Reading a nanobody interface with a DUF5659 protein

The starting design is a 121-residue nanobody that sits against a helix and a neighboring strand of its target, a bacterial DUF5659 domain-containing protein.

Target sequence: MKKENFKEITDKDLMVFLVAKGLKIVKIKKDPERNRSLVYFNDTAELENAVLAYTNKEEINYGDYIAAEKRVKTLLSMQKMN

Starting design: QWQLVESGGGLVQAGGSLRLSCTASGFTISGAVLGWYRQTAGNEREWVAWILDDGDAYYADSVKGRFTISRDNAKNTVYLQMNSLKPEDTAVYYCAALELTDDGDLLNAYWGQGTPVTVSS

The predicted pose of the binder on its target:
Amino acid sequence: MKKENFKEITDKDLMVFLVAKGLKIVKIKKDPERNRSLVYFNDTAELENAVLAYTNKEEINYGDYIAAEKRVKTLLSMQKMN
Amino acid sequence: QWQLVESGGGLVQAGGSLRLSCTASGFTISGAVLGWYRQTAGNEREWVAWILDDGDAYYADSVKGRFTISRDNAKNTVYLQMNSLKPEDTAVYYCAALELTDDGDLLNAYWGQGTPVTVSS
Repeated sequence: MKKENFKEITDKDLMVFLVAKGLKIVKIKKDPERNRSLVYFNDTAELENAVLAYTNKEEINYGDYIAAEKRVKTLLSMQKMN
Repeated sequence: QWQLVESGGGLVQAGGSLRLSCTASGFTISGAVLGWYRQTAGNEREWVAWILDDGDAYYADSVKGRFTISRDNAKNTVYLQMNSLKPEDTAVYYCAALELTDDGDLLNAYWGQGTPVTVSS
């Protein structure tokens, strides 16, 4: 039996920041109760450090953020297709 | 005029394999985001697998480990390799392509006509 160690992220700004820091989205589900997407990252020390960096409003490369925003929007757009 | 045409569907025994193909004409897939979706009678279409322009792939939980999406930009074709098929995989499978702005906003979505897959127990 495989143990899943995933962290669920629903805050889009945080999602984009994490992707911009080089973390990978590993799973996406639709939240039927709130009509929004649930995005998952591996629950690692790297993730914890990136969330702390976000909370502390640490500097981020503008180009990395723009690319990450496109990636997140793309995945959410694919999720909306029926 | 653009088109997406699926092929490779059919009847297969549980535990078997099928490979679906989807060929684009009228546009090139090399920069496109592509996906496979499926629909059973009376239900909404659900996503199965996505492949991004850089080759990163994403899968629904119900198919992860059994299905593989891939792309061949030279043949303008996207594939879905379906292994260890189960009766619950029975559906009409649709190929889809997203045309996005540079910012990642949805500009257009294109659908194939679908290819039926039946998995018998």

All structures and binding effects here are model predictions, and experiments might show otherwise. Numbering is sequential along each chain and follows no antibody scheme.

Binder V33 in CDR1, W50, L52 and Y58 in CDR2, and L98 and L100 in CDR3 cover the helix around target T74, L75 and M78. Framework Y37, R45 and W111 meet the target's tail, M81 and N82, while binder aspartates pair with nearby basic residues.

Changes are always in the binder, and their contact partners are in the target. Each design is compared with the reference, the best so far, initially the starting design. Changes carry forward only when a design becomes the reference.

We begin with G35V in CDR1 and G104E in CDR3. G35 grazes target M78, and G104 lies lightly against K70, K73, T74 and S77. The predicted effect on binding is strongly unfavorable. No reliable bound structure emerges; one or both sites may lack room for a side chain.

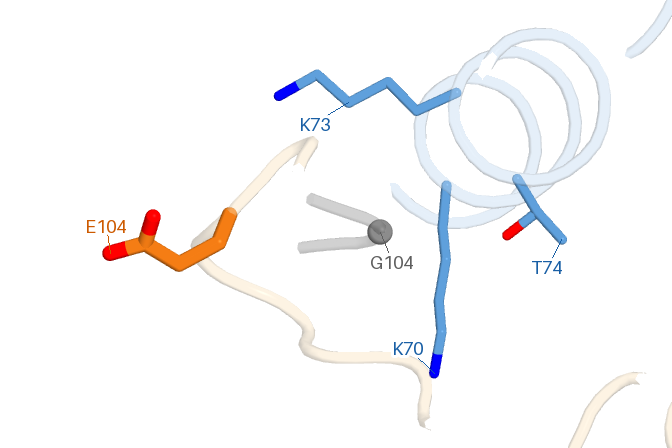
G104E overlaid on the reference pose, with the old residue gray, the new one orange, and target K70, K73 and T74 blue. Here and below, any dashes link polar atoms that lie close in one sampled model; the text goes by what most predictions agree on, which may be fewer bonds.

Now, when it comes to D102E and L106Y, at CDR3 residues that brush target K70 and S77 respectively, predicted binding stays about where it was. Both gain backbone hydrogen bonds to those partners and Y106 reaches K80, but packing lost by binder V33 and W50 may offset this.

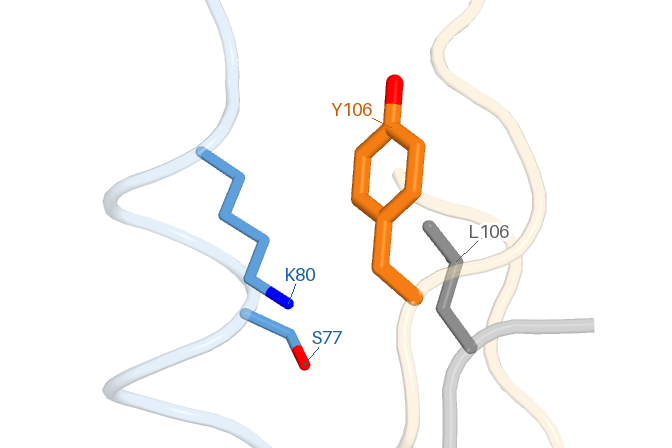
L106Y with target S77 and K80.

L52D and L100R put charges where leucines rest on target R71 and L75, and on T74. For this variant, predicted affinity declines. Its placement is uncertain, but charged groups plausibly suit this partly nonpolar surface poorly.

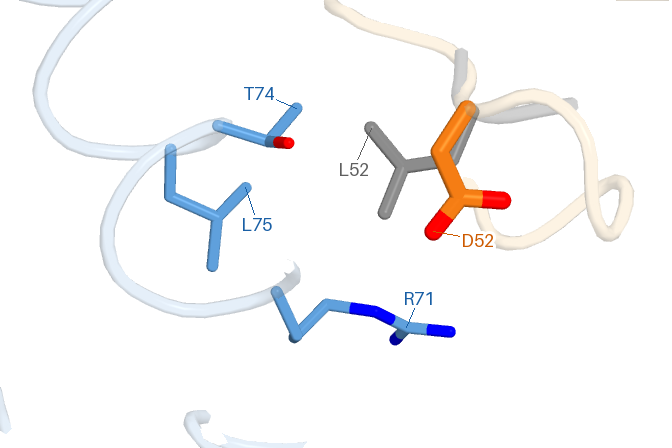
L52D overlaid on the reference pose, with target R71, T74 and L75.

Y58K replaces a ring that contacts target I25 and L75 and hydrogen-bonds to R71, while L98G removes a side chain spanning S77, M78 and M81. Introduced together, they compromise the predicted affinity. No dependable pose results, though lost hydrophobic coverage is a likely cost.

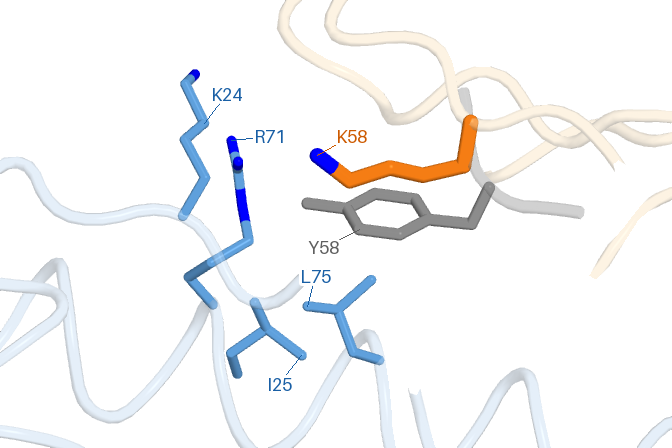
Y58K with target K24, I25, R71 and L75.

L100S and D105Y alter the leucine on target T74 and the aspartate paired with K73. The prediction: essentially no effect. S100 only skims K70, while binder Y105 and G104 make backbone hydrogen bonds with K73, perhaps compensating.

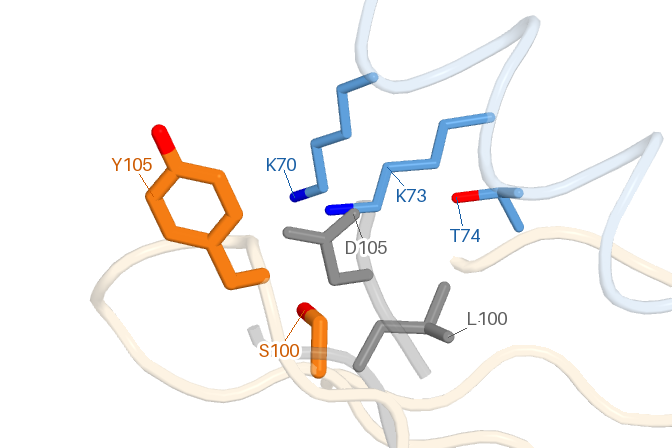
L100S and D105Y with target K70, K73 and T74.

In CDR3, L106 grazes target S77 and L107 has no stable partner. With L106Y and L107D, modelled binding stays roughly level. Y106 settles against S77 and D107 remains unengaged, suggesting that both positions are peripheral.

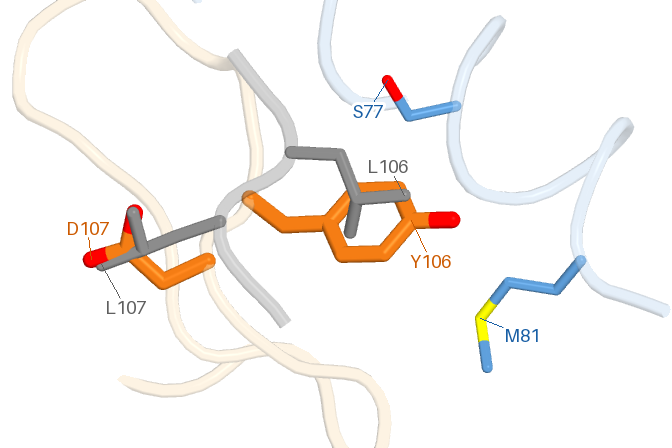
L106Y and L107D with target S77 and M81.

G104E returns with A109M, changing the glycine beside the target helix and a CDR3 alanine against M81. This variant's computed affinity declines, and it cannot be placed confidently. Both designs containing G104E suffer, which casts suspicion on that change without isolating it.

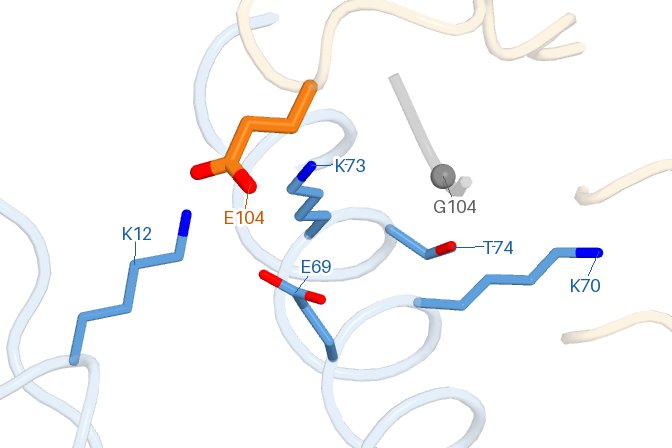
G104E overlaid on the reference pose, with target K12, E69, K70, K73 and T74.

L52F and D105W bring aromatics to the leucine on target R71 and L75 and the aspartate bridging to K73. They leave predicted affinity broadly conserved. F52 additionally reaches T74 and M78, and W105 lies against K73, but binder V33, W50 and L98 each lose packing, so gains and losses may cancel.

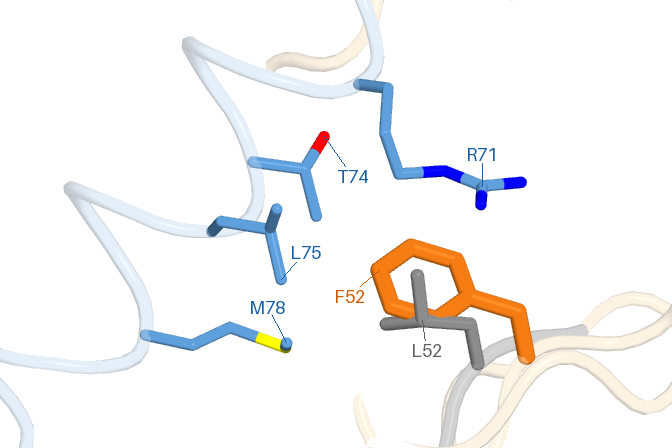
L52F with target R71, T74, L75 and M78.

L100M and D103Y change the leucine on target T74 and a CDR3 aspartate just brushing K70 and K73. The predicted effect is favorable, and this design becomes the reference. M100 keeps the T74 contact, and Y103 adds a backbone hydrogen bond with K73. The loop may seat better, though neither change can be credited alone.

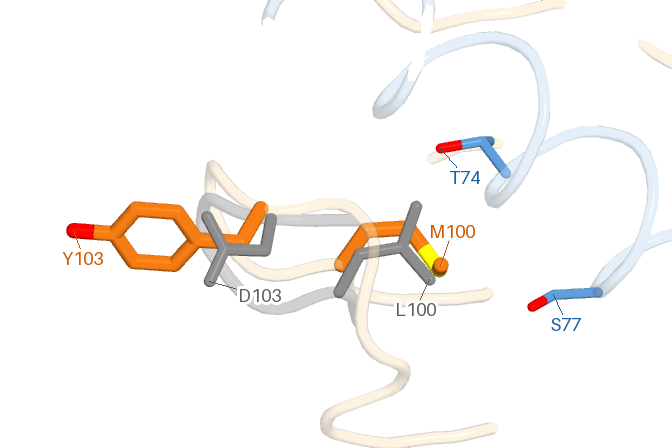
L100M and D103Y with target T74 and S77.

In this reference, CDR2 residue A57 has no steady partner and D102 forms a salt bridge with target K70. When it comes to A57T and D102E, predicted binding gets better, giving a new reference. T57 remains unengaged and E102 only grazes I66 and K70, so the contacts do not explain the gain.

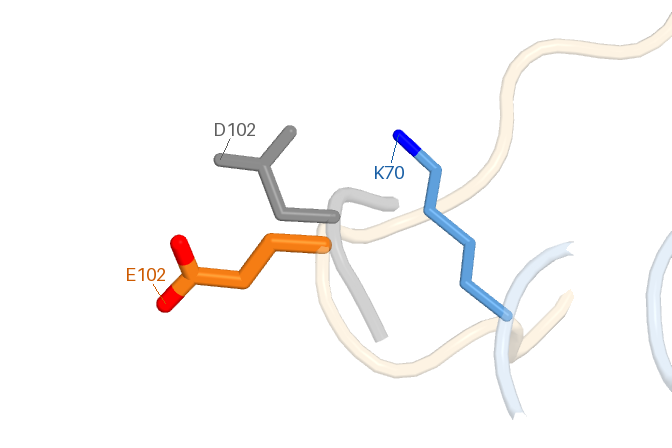
D102E with target K70.

D56E lengthens the CDR2 acid bridging target K24 and R71, and Y58K replaces the ring that meets R71 and L75. For this variant, predicted affinity declines sharply. E56 keeps only R71, while K58 touches L75 and hydrogen-bonds to the I25 backbone. A lysine probably fits poorly so near the positive K24 and R71.

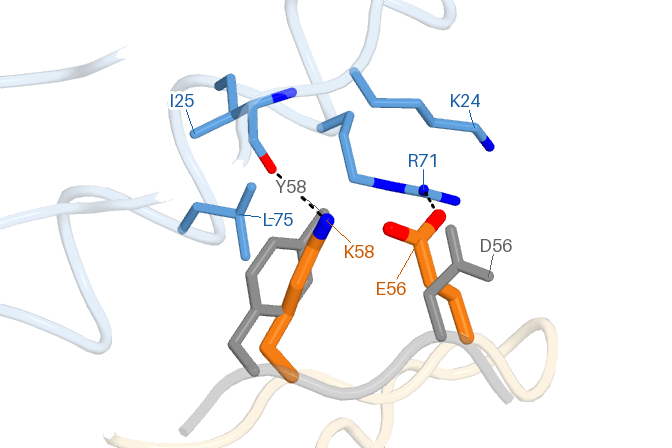
Y58K and D56E with target K24, I25, R71 and L75.

V33A trims the valine on target T74 and M78, and W50F shrinks the ring on I28, L75, M78 and Q79. Introduced into the binder, they give an improved predicted affinity and a new reference. A33 keeps M78, and F50 retains all but L75. Binder W47 and Y58 now reach target I28 and E102 pairs with K70, although Y58 loses its R71 hydrogen bond. Smaller side chains may let their neighbors settle closer.

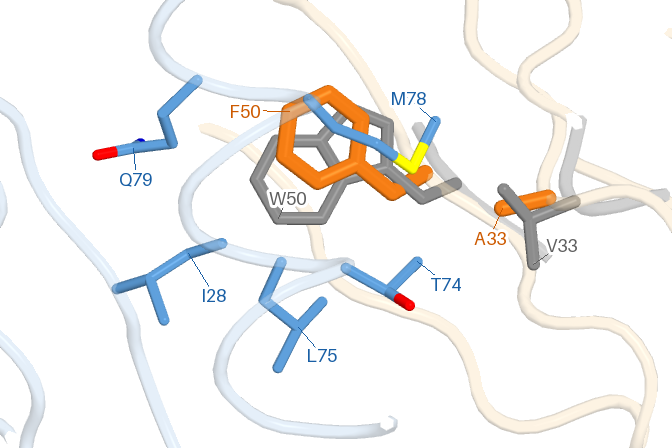
W50F and V33A with target I28, T74, L75, M78 and Q79.

F50N and L52I alter the ring on target I28, M78 and Q79 and the leucine on R71 and L75. The computed effect on binding: unfavorable. I52 keeps both partners, but N50 holds only M78 and binder W47 leaves I28, pointing to the missing ring as the likelier cause.

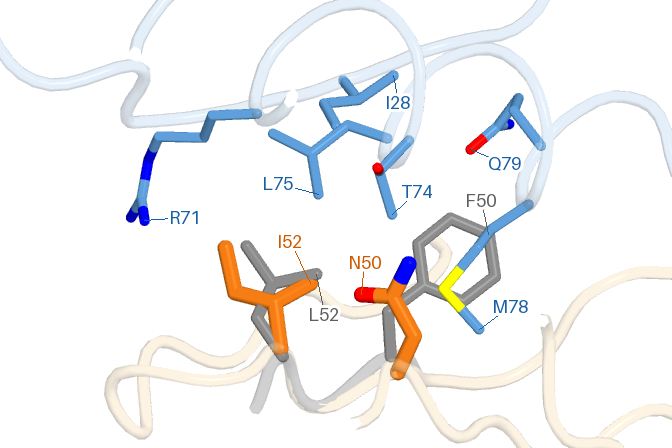
L52I and F50N with target I28, R71, T74, L75, M78 and Q79.

F50W restores tryptophan at that same patch, and Y58F removes the hydroxyl from a ring on target I25, I28 and L75. Here modelled binding stays about where it was. W50 regains L75, and F58 keeps I25 and L75. Either aromatic seems acceptable at each site, hinting that V33A contributed to the earlier gain.

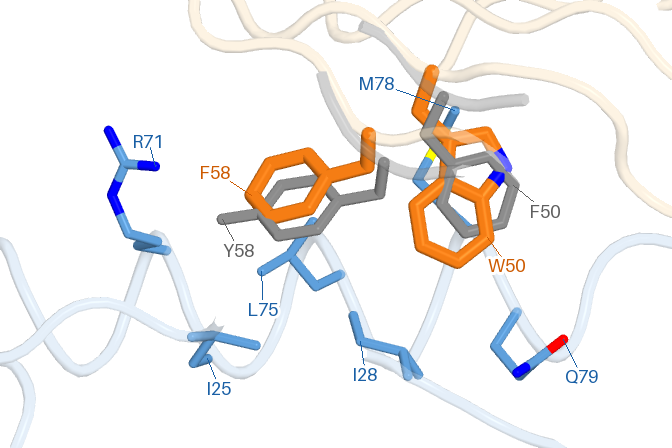
F50W and Y58F with target I25, I28, R71, L75, M78 and Q79.

L52E and D105Y replace the leucine on target R71 and L75 and the aspartate paired with K73. For this variant, expected affinity declines. E52 gains a salt bridge to R71 but abandons L75, and Y105 finds no lasting partner. Since D105Y was tolerated in another pairing, lost nonpolar contact at binder position 52 is the likelier explanation.

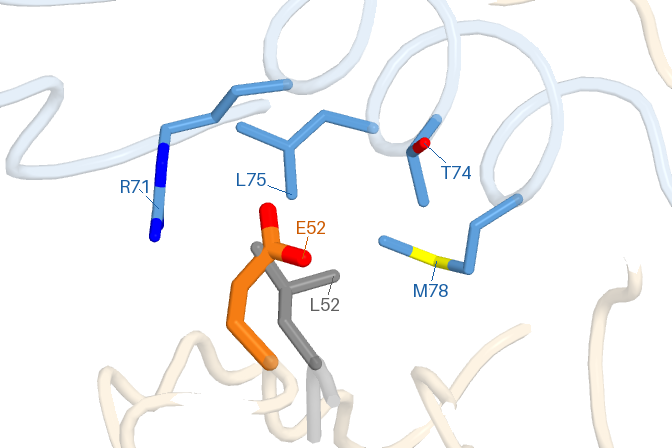
L52E with target R71, T74, L75 and M78.

D56E, at the bridge to target K24 and R71, now accompanies T101N, at a CDR3 residue skimming K70. Together they give a predicted affinity that is largely conserved. E56 keeps K24, and N101 stays marginal. This tolerance suggests that Y58K drove the earlier steep decline.

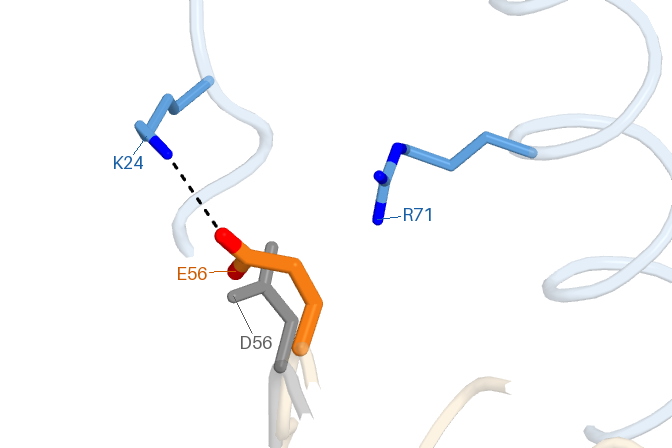
D56E with target K24 and R71.

L34I and L98I reshape a CDR1 leucine grazing target M78 and the leucine across S77, M78 and M81. The prediction is no appreciable effect. I34 remains a glancing contact and I98 holds both methionines, apparently preserving the packing that matters.

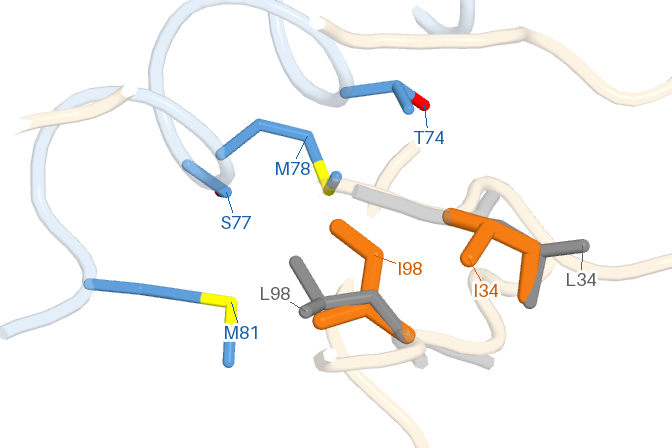
L98I and L34I with target T74, S77, M78 and M81.

A33I and G104Y enlarge the alanine on target M78 and the glycine brushing K70 and K73. With these, predicted binding gets much worse. I33 contacts T74 and M78, and Y104 lies on both lysines, yet binder F50 loses I28, M100 loses T74 and E102 loses its K70 bridge. The added bulk may push neighboring contacts apart.

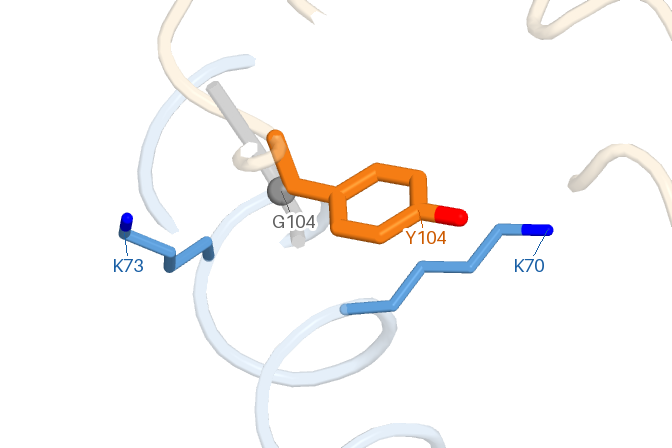
G104Y with target K70 and K73.

G35M and L98F enlarge the glycine near target M78 and the leucine on S77, M78 and M81. For this variant, computed affinity declines. F98 keeps both methionines and M35 makes only glancing contacts, while binder Y37 loses its hold on M78 and M81, and W111 leaves N82. Crowding probably displaces the target's tail.

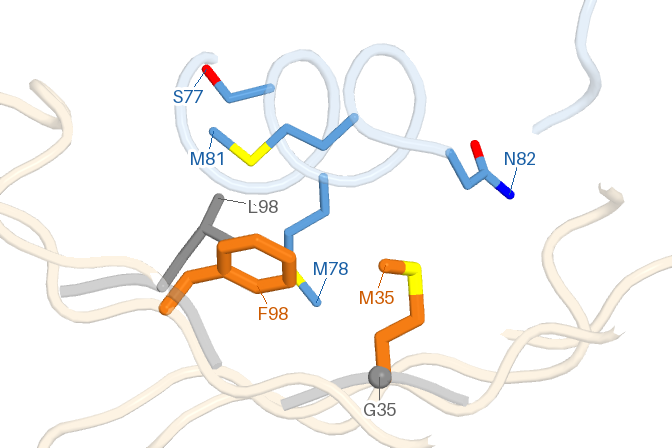
L98F and G35M with target S77, M78, M81 and N82.

The best design overall carries V33A, W50F, A57T, L100M, D102E and D103Y. Its predicted binding ranks far above that of the start, and its interface is confidently modelled.

Final design: QWQLVESGGGLVQAGGSLRLSCTASGFTISGAALGWYRQTAGNEREWVAFILDDGDTYYADSVKGRFTISRDNAKNTVYLQMNSLKPEDTAVYYCAALEMTEYGDLLNAYWGQGTPVTVSS

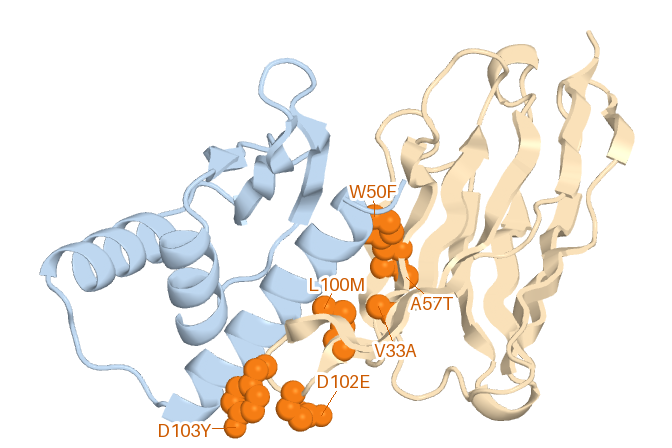
The final complex, with the target pale blue, the binder pale orange, and side chains that differ from the start as orange spheres.

For this target, the predictions favor a snug hydrophobic center over I28, L75, M78 and M81. The binder supplies it with aromatics at 50 and 58, a nonpolar residue at 52 and leucine or isoleucine at 98, while Y37 and W111 hold the target's tail. Around that center, the favored binder has M100 and Y103 against the helix, and acids at 54, 56, 61, 102 and 105 facing target lysines and R71, though individual salt bridges appear dispensable.

The predictions also favor keeping binder positions 33, 35 and 104 small. They argue against an acid at 52, lysine at 58, asparagine at 50, and glycine or phenylalanine at 98. Because every change was made in a pair, each single-position preference remains an inference.